Target, translation initiation factor 2D from Tetraselmis sp. GSL018 (possibly a single domain): MLPQQLISRGSVRVLKKGNLSPISIQTKKRQGNKKVTCVVGLETFAVDPKQFANRVQRRFACSASYDELEGSKNKNHYEIVIQGDKATQIAHLLMDDYGVPQKFISNADACSRKGK

Starting antibody Fv: VH: EVQLQESGPSLVKPSQTLSLTCSVTGDSITELGWSWIRKFPGNKLEYMGYIWSTVGPVYHPSLKSRISITRDTSKNQYYLQLNSVTTEDTATYYCARLSFSYWGQGTSVTVSS VL: DIVLTQSPATLSVTPGDSVSLSCRASQSVGSGLHWYQQKSHESPRLLIKYGKSLASGIPSRFSGSGSGTDFTLSINSVETEDFGMYFCQQGYGLLRTFGGGTKLEIK

The predicted pose of the binder on its target:
Amino acid sequence: MLPQQLISRGSVRVLKKGNLSPISIQTKKRQGNKKVTCVVGLETFAVDPKQFANRVQRRFACSASYDELEGSKNKNHYEIVIQGDKATQIAHLLMDDYGVPQKFISNADACSRKGK
Amino acid sequence: EVQLQESGPSLVKPSQTLSLTCSVTGDSITELGWSWIRKFPGNKLEYMGYIWSTVGPVYHPSLKSRISITRDTSKNQYYLQLNSVTTEDTATYYCARLSFSYWGQGTSVTVSS
Amino acid sequence: DIVLTQSPATLSVTPGDSVSLSCRASQSVGSGLHWYQQKSHESPRLLIKYGKSLASGIPSRFSGSGSGTDFTLSINSVETEDFGMYFCQQGYGLLRTFGGGTKLEIK
């Protein structure tokens, strides 16, 4: 089966057999031992990046921003940048509140410091 | 607080279509995932299917030819349609948010002549 | 399809006993296995999420363990309010499924 990912805002689409792109959550280091958490791939599950960033800010009392990724392959694809090391909390938010299957969270098990 | 409430007929005849409504308050159905689950008289649970935001539904394979889950965002409601029912579809039907903490109270449906 | 097999089907105990309920998955589900309790005429109630995390408001006598294919729900010192059905449910894959259930009943 060909891999297929179908996203259409404002309409119902049937998920096709094949690979869905996972949501990637990565913690990256900045100057001065500061860390950020980067999230890409929310579009696979029709999660609105602006609303997601706002929910993160309220839930974790941190700054979060979103920007569209560059390149024609990345049209309507966003990166969310969250201050701090929040990878575990973000994975839990996506799974608990949004219902994203764990299979489609990249590094969900790797973010496994308990209850951070 | 998110609340879900099922509504629809309690009795449906074999070969007809079962139609149920889930009314949601306290959250928008356009942002998260929403599901239908049923419990049979023998205390078995079946996850019938679910729908995300604007992305199309995922259905249990055994129901794929008969089930439809749709929504009306203006009413903040989502719907179950199950075609060609038999007595084996007699169950308590629940709507639930795809996360695990918010369930409706359930509605009992009997399929009988 | 990921099949979840729960055992035993029925477990008869006296209040105060400690018990363990098993859920085995036909393929690895990572930590994406959740436990529900359902009493007569009630909606299912989440007990344990992600194999071992106690849900909000659930007594500490409940605990979960396991990952991959073998999961256990334990109840330390069963109370009379604990009798009912227990289901495991996997949310690892796109298609979600329930186990067949274990009935916990008074001896």

The site centres on the target's helical Met95–Tyr98 and the following loop, Gly99–Phe104, with Phe45, Ala46 and Arg55 nearby. Numbering is sequential along each chain. Binder residues are marked VH or VL; all others are the target's.

All structures and outcomes come from comparing computer predictions, not from measurements. Each variant is judged against its parent, the best design so far, and its substitutions carry forward only if it becomes the new parent.

## Variant 1

Does VH p.Ser99Gly + VL p.Gly32Ala help or hurt binding? VH Ser99 lies against Asp96 and Asp97, hydrogen-bonding to the former's backbone; the VL Gly32 backbone bonds to Gln102.

It helps, by prediction, and becomes the parent. VL Ala32 keeps its bond and adds packing on Gln102, while VH Gly99 only grazes the target. The added methyl may explain the gain, but the pose shifts and neither substitution is isolated.

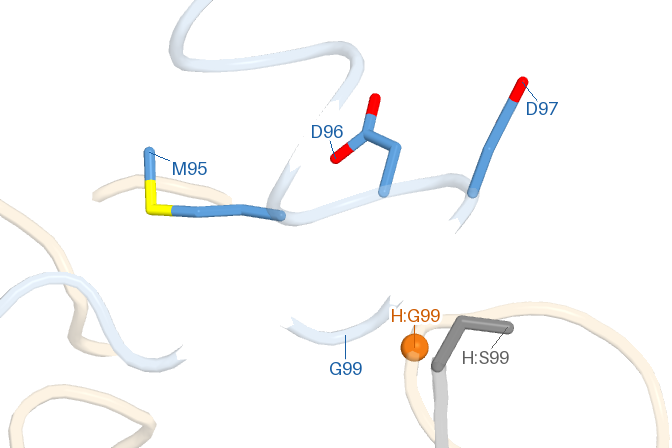
VH p.Ser99Gly near Met95, Asp96 and Asp97, with old side chains gray, new ones orange and target residues blue. Only one of the repeated predictions is pictured each time, with dashes for its possible hydrogen bonds; the text counts only contacts that most of the models share.

## Variant 2

Does VH p.Glu31Leu + VL p.Ala32Leu + VL p.Gly91Glu weaken or strengthen binding? VH Glu31 brushes Ala46 and Gln51; both VL residues hold Gln102 through their backbones.

It greatly weakens predicted binding. No reliable pose emerges, but the larger VL side chains may crowd Gln102.

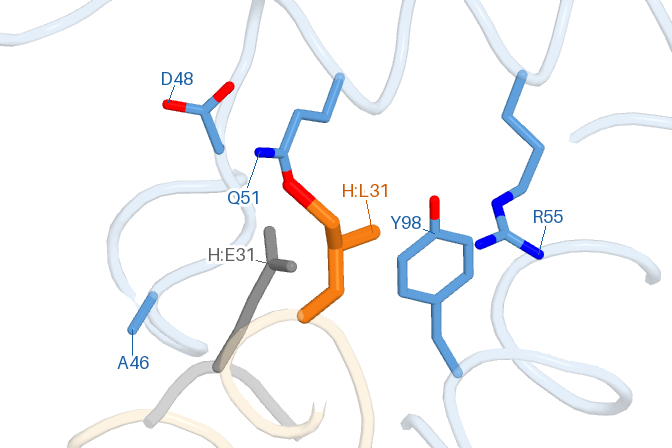
VH p.Glu31Leu near Ala46, Gln51 and Arg55.

## Variant 3

Does VH p.Ser53Leu + VH p.Thr54Ser + VH p.Val55Gly retain, exceed or fall short of the parent's binding? The original trio lies by Phe45 and Ala46, with VH Thr54 bonding to the Thr44 backbone.

It roughly retains it in the model. VH Leu53 packs against Ala46, Val47 and Tyr98, perhaps offsetting the contacts its shortened neighbours lose.

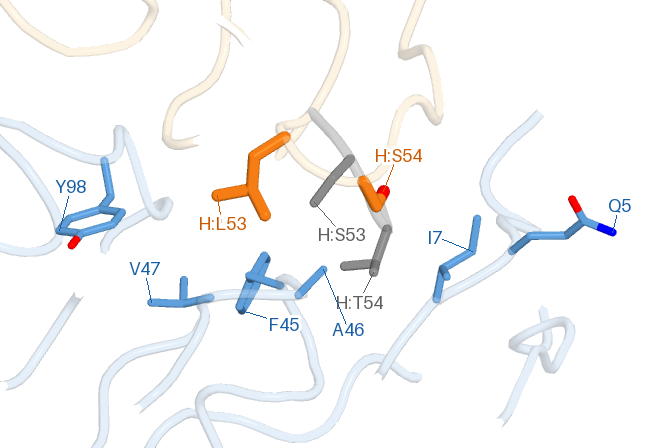
VH p.Ser53Leu + VH p.Thr54Ser near Ala46, Val47 and Tyr98, with the parent overlaid on the new pose.

## Variant 4

True or false: VH p.Gly99Arg + VH p.Phe100Tyr + VL p.Tyr92Ile outperforms the parent? VH Gly99 skims Asp96, VH Phe100 rests on it, and VL Tyr92 grips Gln102 and Lys103.

False: it is predicted to bind far worse. The complex is too uncertain to assign blame, though arginine may not fit where glycine sits.

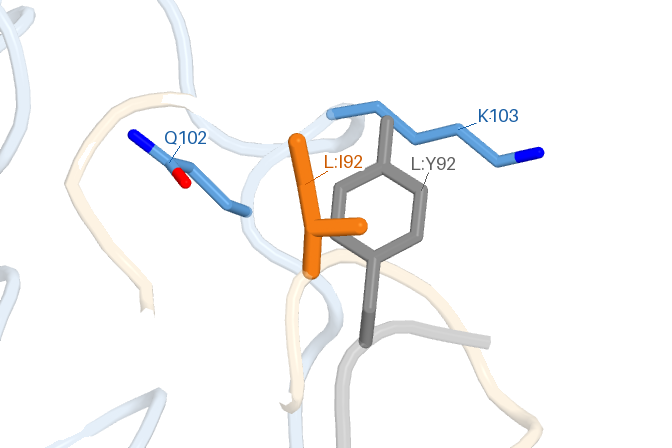
VL p.Tyr92Ile beside Gln102 and Lys103.

## Variant 5

Is VH p.Leu32Pro + VH p.Gly99Ser + VL p.Arg96Lys bad news for binding? VH Leu32 meets Tyr98, VH Gly99 skims Asp96, and VL Arg96 bonds to the backbone of target Gly99.

Yes, predicted binding suffers. VH Pro32 meets Asp97, VH Ser99 bonds to Asp96, and VL Lys96 preserves arginine's bond. However, the shifted pose breaks the VL Gly91 bond to Gln102 and brings VH Arg97 near the similarly charged Arg55, both plausible costs.

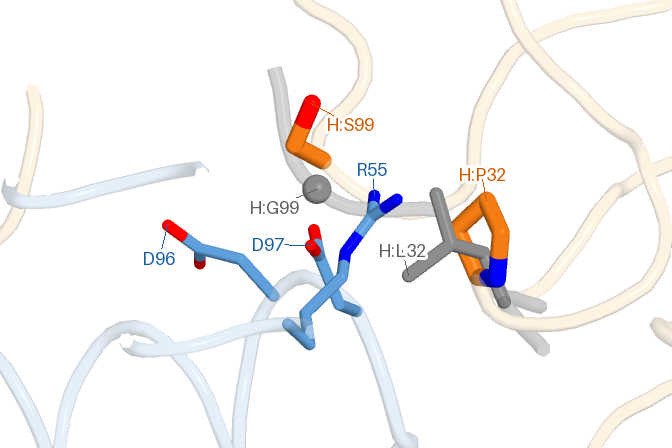
VH p.Leu32Pro + VH p.Gly99Ser near Arg55, Asp96 and Asp97, with the parent overlaid on the new pose.

## Variant 6

How does VH p.Trp52Thr + VL p.Gly93Asp + VL p.Leu94Phe fare? VH Trp52 covers Phe45 and Tyr98–Val100, VL Gly93 grazes Pro101, and VL Leu94 contacts Leu20 and Phe104.

It fares about equally in the prediction. VL Asp93 forms a salt bridge with Lys103 and VL Phe94 adds Phe45 and Pro101, possibly balancing the lost tryptophan packing.

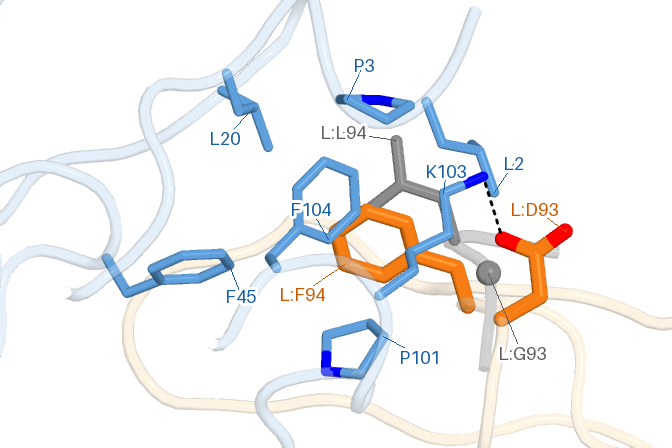
VL p.Gly93Asp + VL p.Leu94Phe near Phe45, Pro101, Lys103 and Phe104.

## Variant 7

Does VH p.Leu32Asp + VL p.Tyr50Glu + VL p.Arg96Phe help or hurt? VH Leu32 meets Tyr98; VL Tyr50 lies across His92, Met95 and Asp96; VL Arg96 bonds to target Gly99.

It hurts predicted binding badly, leaving no trustworthy pose. Asp96 and Asp97 may repel the new carboxylates, and phenylalanine cannot supply arginine's side-chain hydrogen bond.

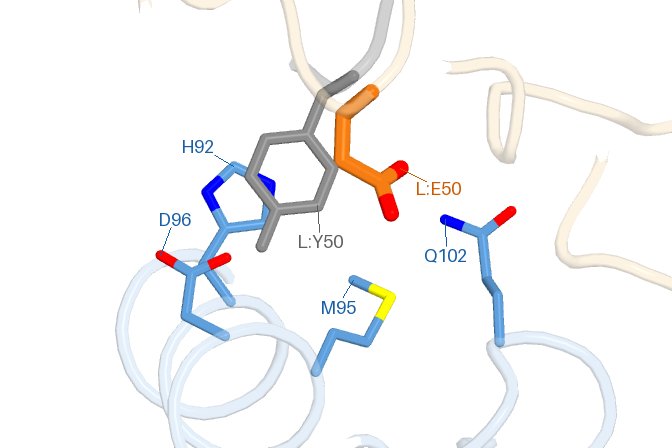
VL p.Tyr50Glu near His92, Met95 and Asp96, overlaid on the parent's pose.

## Variant 8

Does VL p.Ser31Gln + VL p.Leu94Val weaken or strengthen binding? VL Ser31 bonds to Gln102 through both backbone and hydroxyl; VL Leu94 contacts Leu20 and Phe104.

It weakens modelled binding. VL Gln31 keeps only the backbone bond, and the shorter VL Val94 misses Leu20. Either loss could matter.

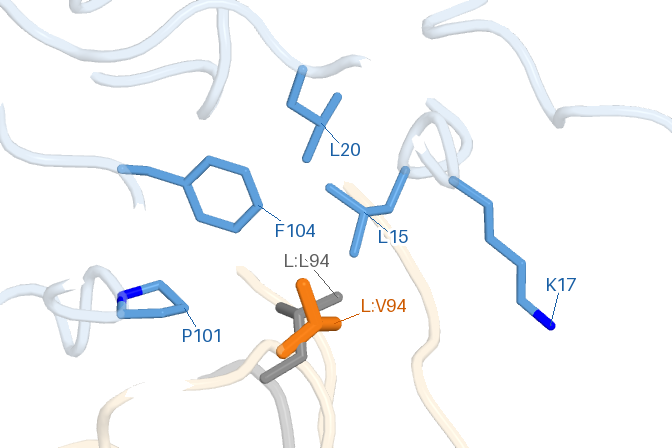
VL p.Leu94Val near Leu20, Pro101 and Phe104.

## Variant 9

Does VH p.Thr54Met + VL p.Gly91Ile retain, exceed or fall short of the parent's binding? VH Thr54 contacts Thr44 and Ala46; VL Gly91 pairs its backbone with that of Gln102.

It is predicted to fall short. VH Met54 keeps only Ala46, and both VL Ile91 and VL Ser31 lose backbone bonds to Gln102. Branched bulk may displace that loop.

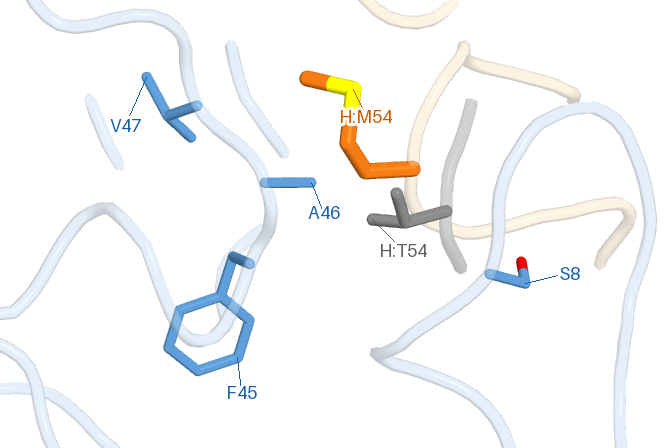
VH p.Thr54Met near Phe45 and Ala46, with the parent overlaid on the new pose.

## Variant 10

True or false: VL p.Ser31Thr + VL p.Gly93Asp + VL p.Leu95Pro outperforms the parent? VL Ser31 bonds to Gln102, VL Gly93 grazes Pro101, and VL Leu95 makes no lasting contact.

True, as computed, and it becomes the parent. VL Thr31 preserves the Gln102 bonds, and VL Asp93 pairs with Lys103. That salt bridge also appears in variant 6 without net gain, so context probably matters. VL Pro95, still off the target, might stiffen its loop.

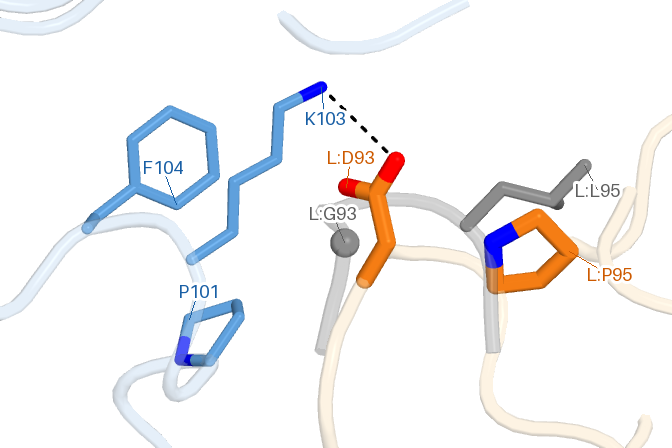
VL p.Gly93Asp + VL p.Leu95Pro near Pro101, Lys103 and Phe104.

## Variant 11

Is VH p.Gly56Leu + VL p.Gly51Ala + VL p.Gly91Ser bad news? Of these glycines, only VL Gly91 steadily engages the target, at Gln102.

No, the predicted news is neutral. VH Leu56 reaches Ile7 and Val12, without evident net benefit. VL Ser91 keeps the backbone bond, suggesting a small side chain fits.

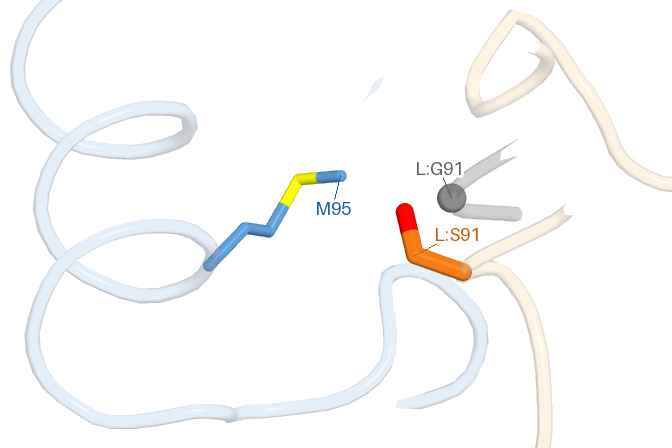
VL p.Gly91Ser beside Met95.

## Variant 12

How does VH p.Trp52Ala + VH p.Gly56Leu + VL p.Gly91Ser fare? VH Trp52 now only brushes Phe45, VH Gly56 has no stable partner, and VL Gly91 bonds to Gln102.

It fares better in the model and becomes the parent. VH Ala52 settles on Tyr98, VH Leu56 meets Ile7, and VL Ser91 keeps its bond. Comparison with variant 11 points to removing the underused tryptophan, perhaps allowing a closer fit, although that variant also carries VL p.Gly51Ala.

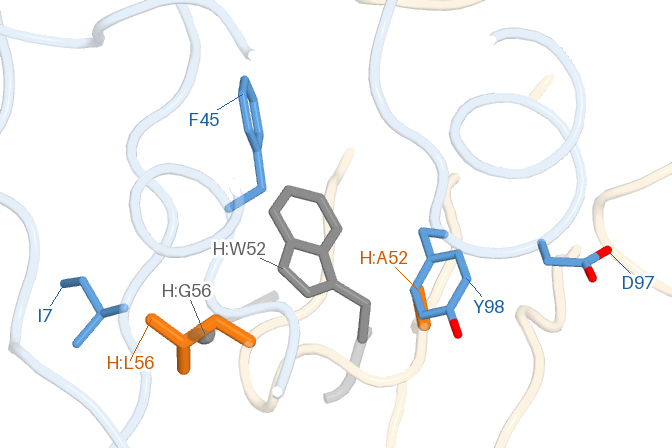
VH p.Trp52Ala + VH p.Gly56Leu near Ile7, Phe45 and Tyr98.

## Variant 13

Does VL p.Ser53Glu + VL p.Tyr92Phe help or hurt? VL Ser53 makes no consistent contact; VL Tyr92 grips Gln102 and Lys103.

Neither, by prediction. VL Glu53 merely grazes His92, and VL Phe92 keeps the packing and backbone bonds, so tyrosine's hydroxyl seems dispensable.

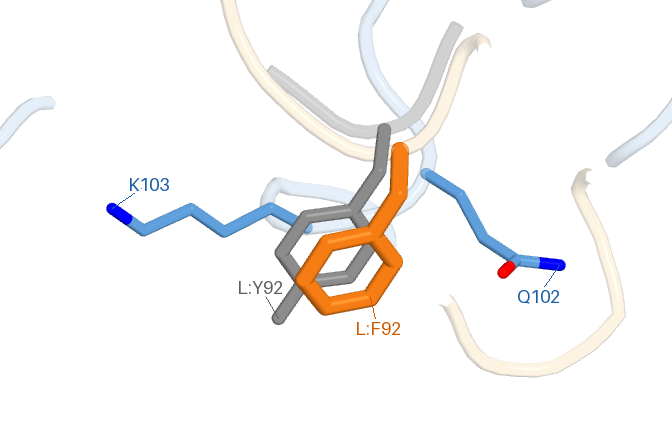
VL p.Tyr92Phe beside Gln102 and Lys103.

## Variant 14

Does VL p.Thr31Ala + VL p.Lys52Val + VL p.Tyr92Gly weaken or strengthen binding? VL Thr31 and VL Tyr92 hold Gln102, the latter also Lys103; VL Lys52 has no steady partner.

It sharply weakens computed binding. VL Ala31 loses its hydrogen bonds, while VL Gly92 retains backbone bonds without packing. VL Val52 stays off the target, so the loosened grip on Gln102 and Lys103 is the likelier cause.

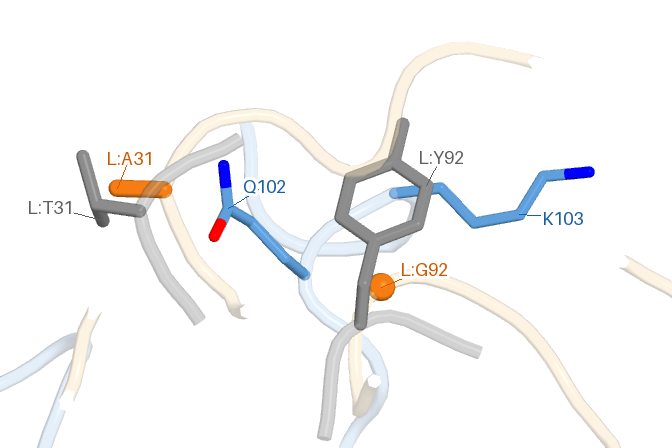
VL p.Thr31Ala + VL p.Tyr92Gly beside Gln102 and Lys103.

## Variant 15

Does VH p.Glu31Asn + VH p.Ser53Leu + VH p.Pro57Thr retain, exceed or fall short of the parent's binding? VH Glu31 forms a salt bridge with Arg58, VH Ser53 meets Tyr98, and VH Pro57 lacks stable contact.

It is expected to roughly retain it. In a shifted pose, VH Asn31 bonds to Arg55, VH Leu53 to Asp97 and VH Thr57 to Arg9. Losing the Arg58 bridge and some packing elsewhere may cancel these gains.

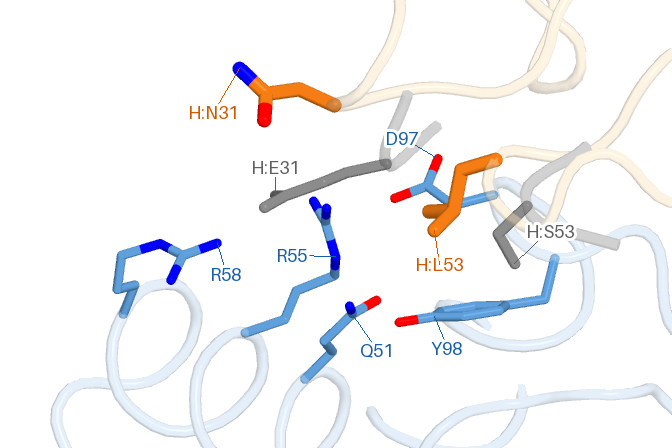
VH p.Glu31Asn + VH p.Ser53Leu near Arg55, Arg58, Asp97 and Tyr98.

## Variant 16

True or false: VH p.Glu31Asn + VH p.Leu32Gly + VH p.Pro57Thr outperforms the parent? VH Glu31 pairs with Arg58, VH Leu32 rests on Asp97, and VH Pro57 is unengaged.

False: the predictions roughly tie. VH Asn31 and VH Gly32 only skim the target and VH Thr57 finds no partner, suggesting the lost contacts contribute little.

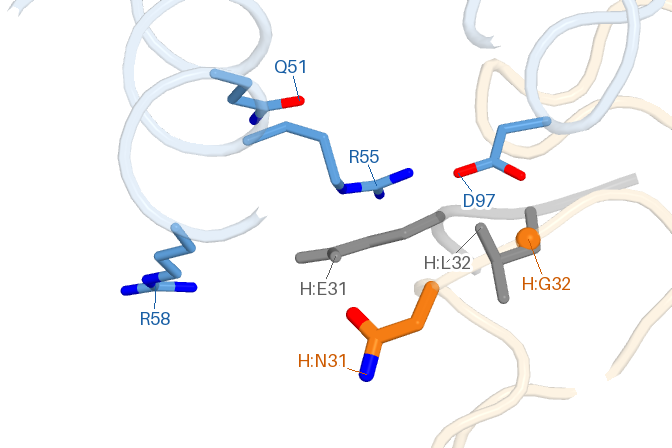
VH p.Glu31Asn + VH p.Leu32Gly near Arg55, Arg58 and Asp97.

## What the target wants

Variant 12, which inherits variants 1 and 10, is best overall: VH: EVQLQESGPSLVKPSQTLSLTCSVTGDSITELGWSWIRKFPGNKLEYMGYIASTVLPVYHPSLKSRISITRDTSKNQYYLQLNSVTTEDTATYYCARLGFSYWGQGTSVTVSS VL: DIVLTQSPATLSVTPGDSVSLSCRASQSVGTALHWYQQKSHESPRLLIKYGKSLASGIPSRFSGSGSGTDFTLSINSVETEDFGMYFCQQSYDLPRTFGGGTKLEIK

Its interface is confidently modelled, and it is predicted to bind far better than the starting design.

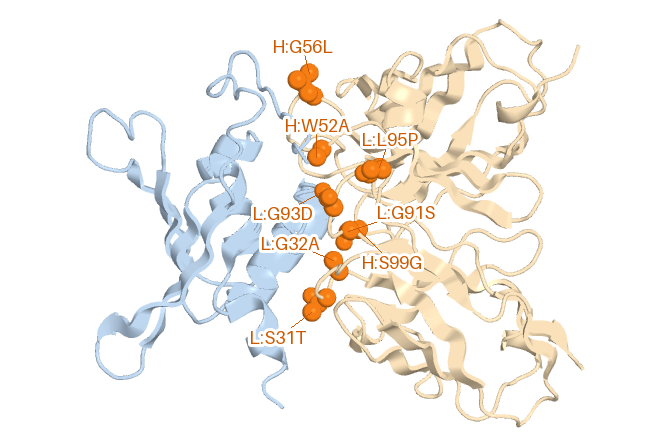
The final complex, target pale blue and binder pale orange, with side chains that differ from the start as orange spheres.

The predictions favor a close hold on Gln102 and Lys103: a small hydroxyl side chain at VL 31, alanine at VL 32, glycine or serine at VL 91, an aromatic ring at VL 92 and aspartate at VL 93. Leucine or phenylalanine suits VL 94, by Pro101.

Around Met95–Tyr98, they favor keeping VL Tyr50, VL Arg96 and the VL Lys49 salt bridge to Asp96, with small residues at VH 52 and VH 99. VH 31 and VH 53–57 appear more forgiving.

They disfavor bulk at VL 32, VL 91 or VH 99, new acids facing Asp96 and Asp97, and stripping the side chains from VL 31 and VL 92. Because substitutions always come in groups here, each single-position preference remains an inference.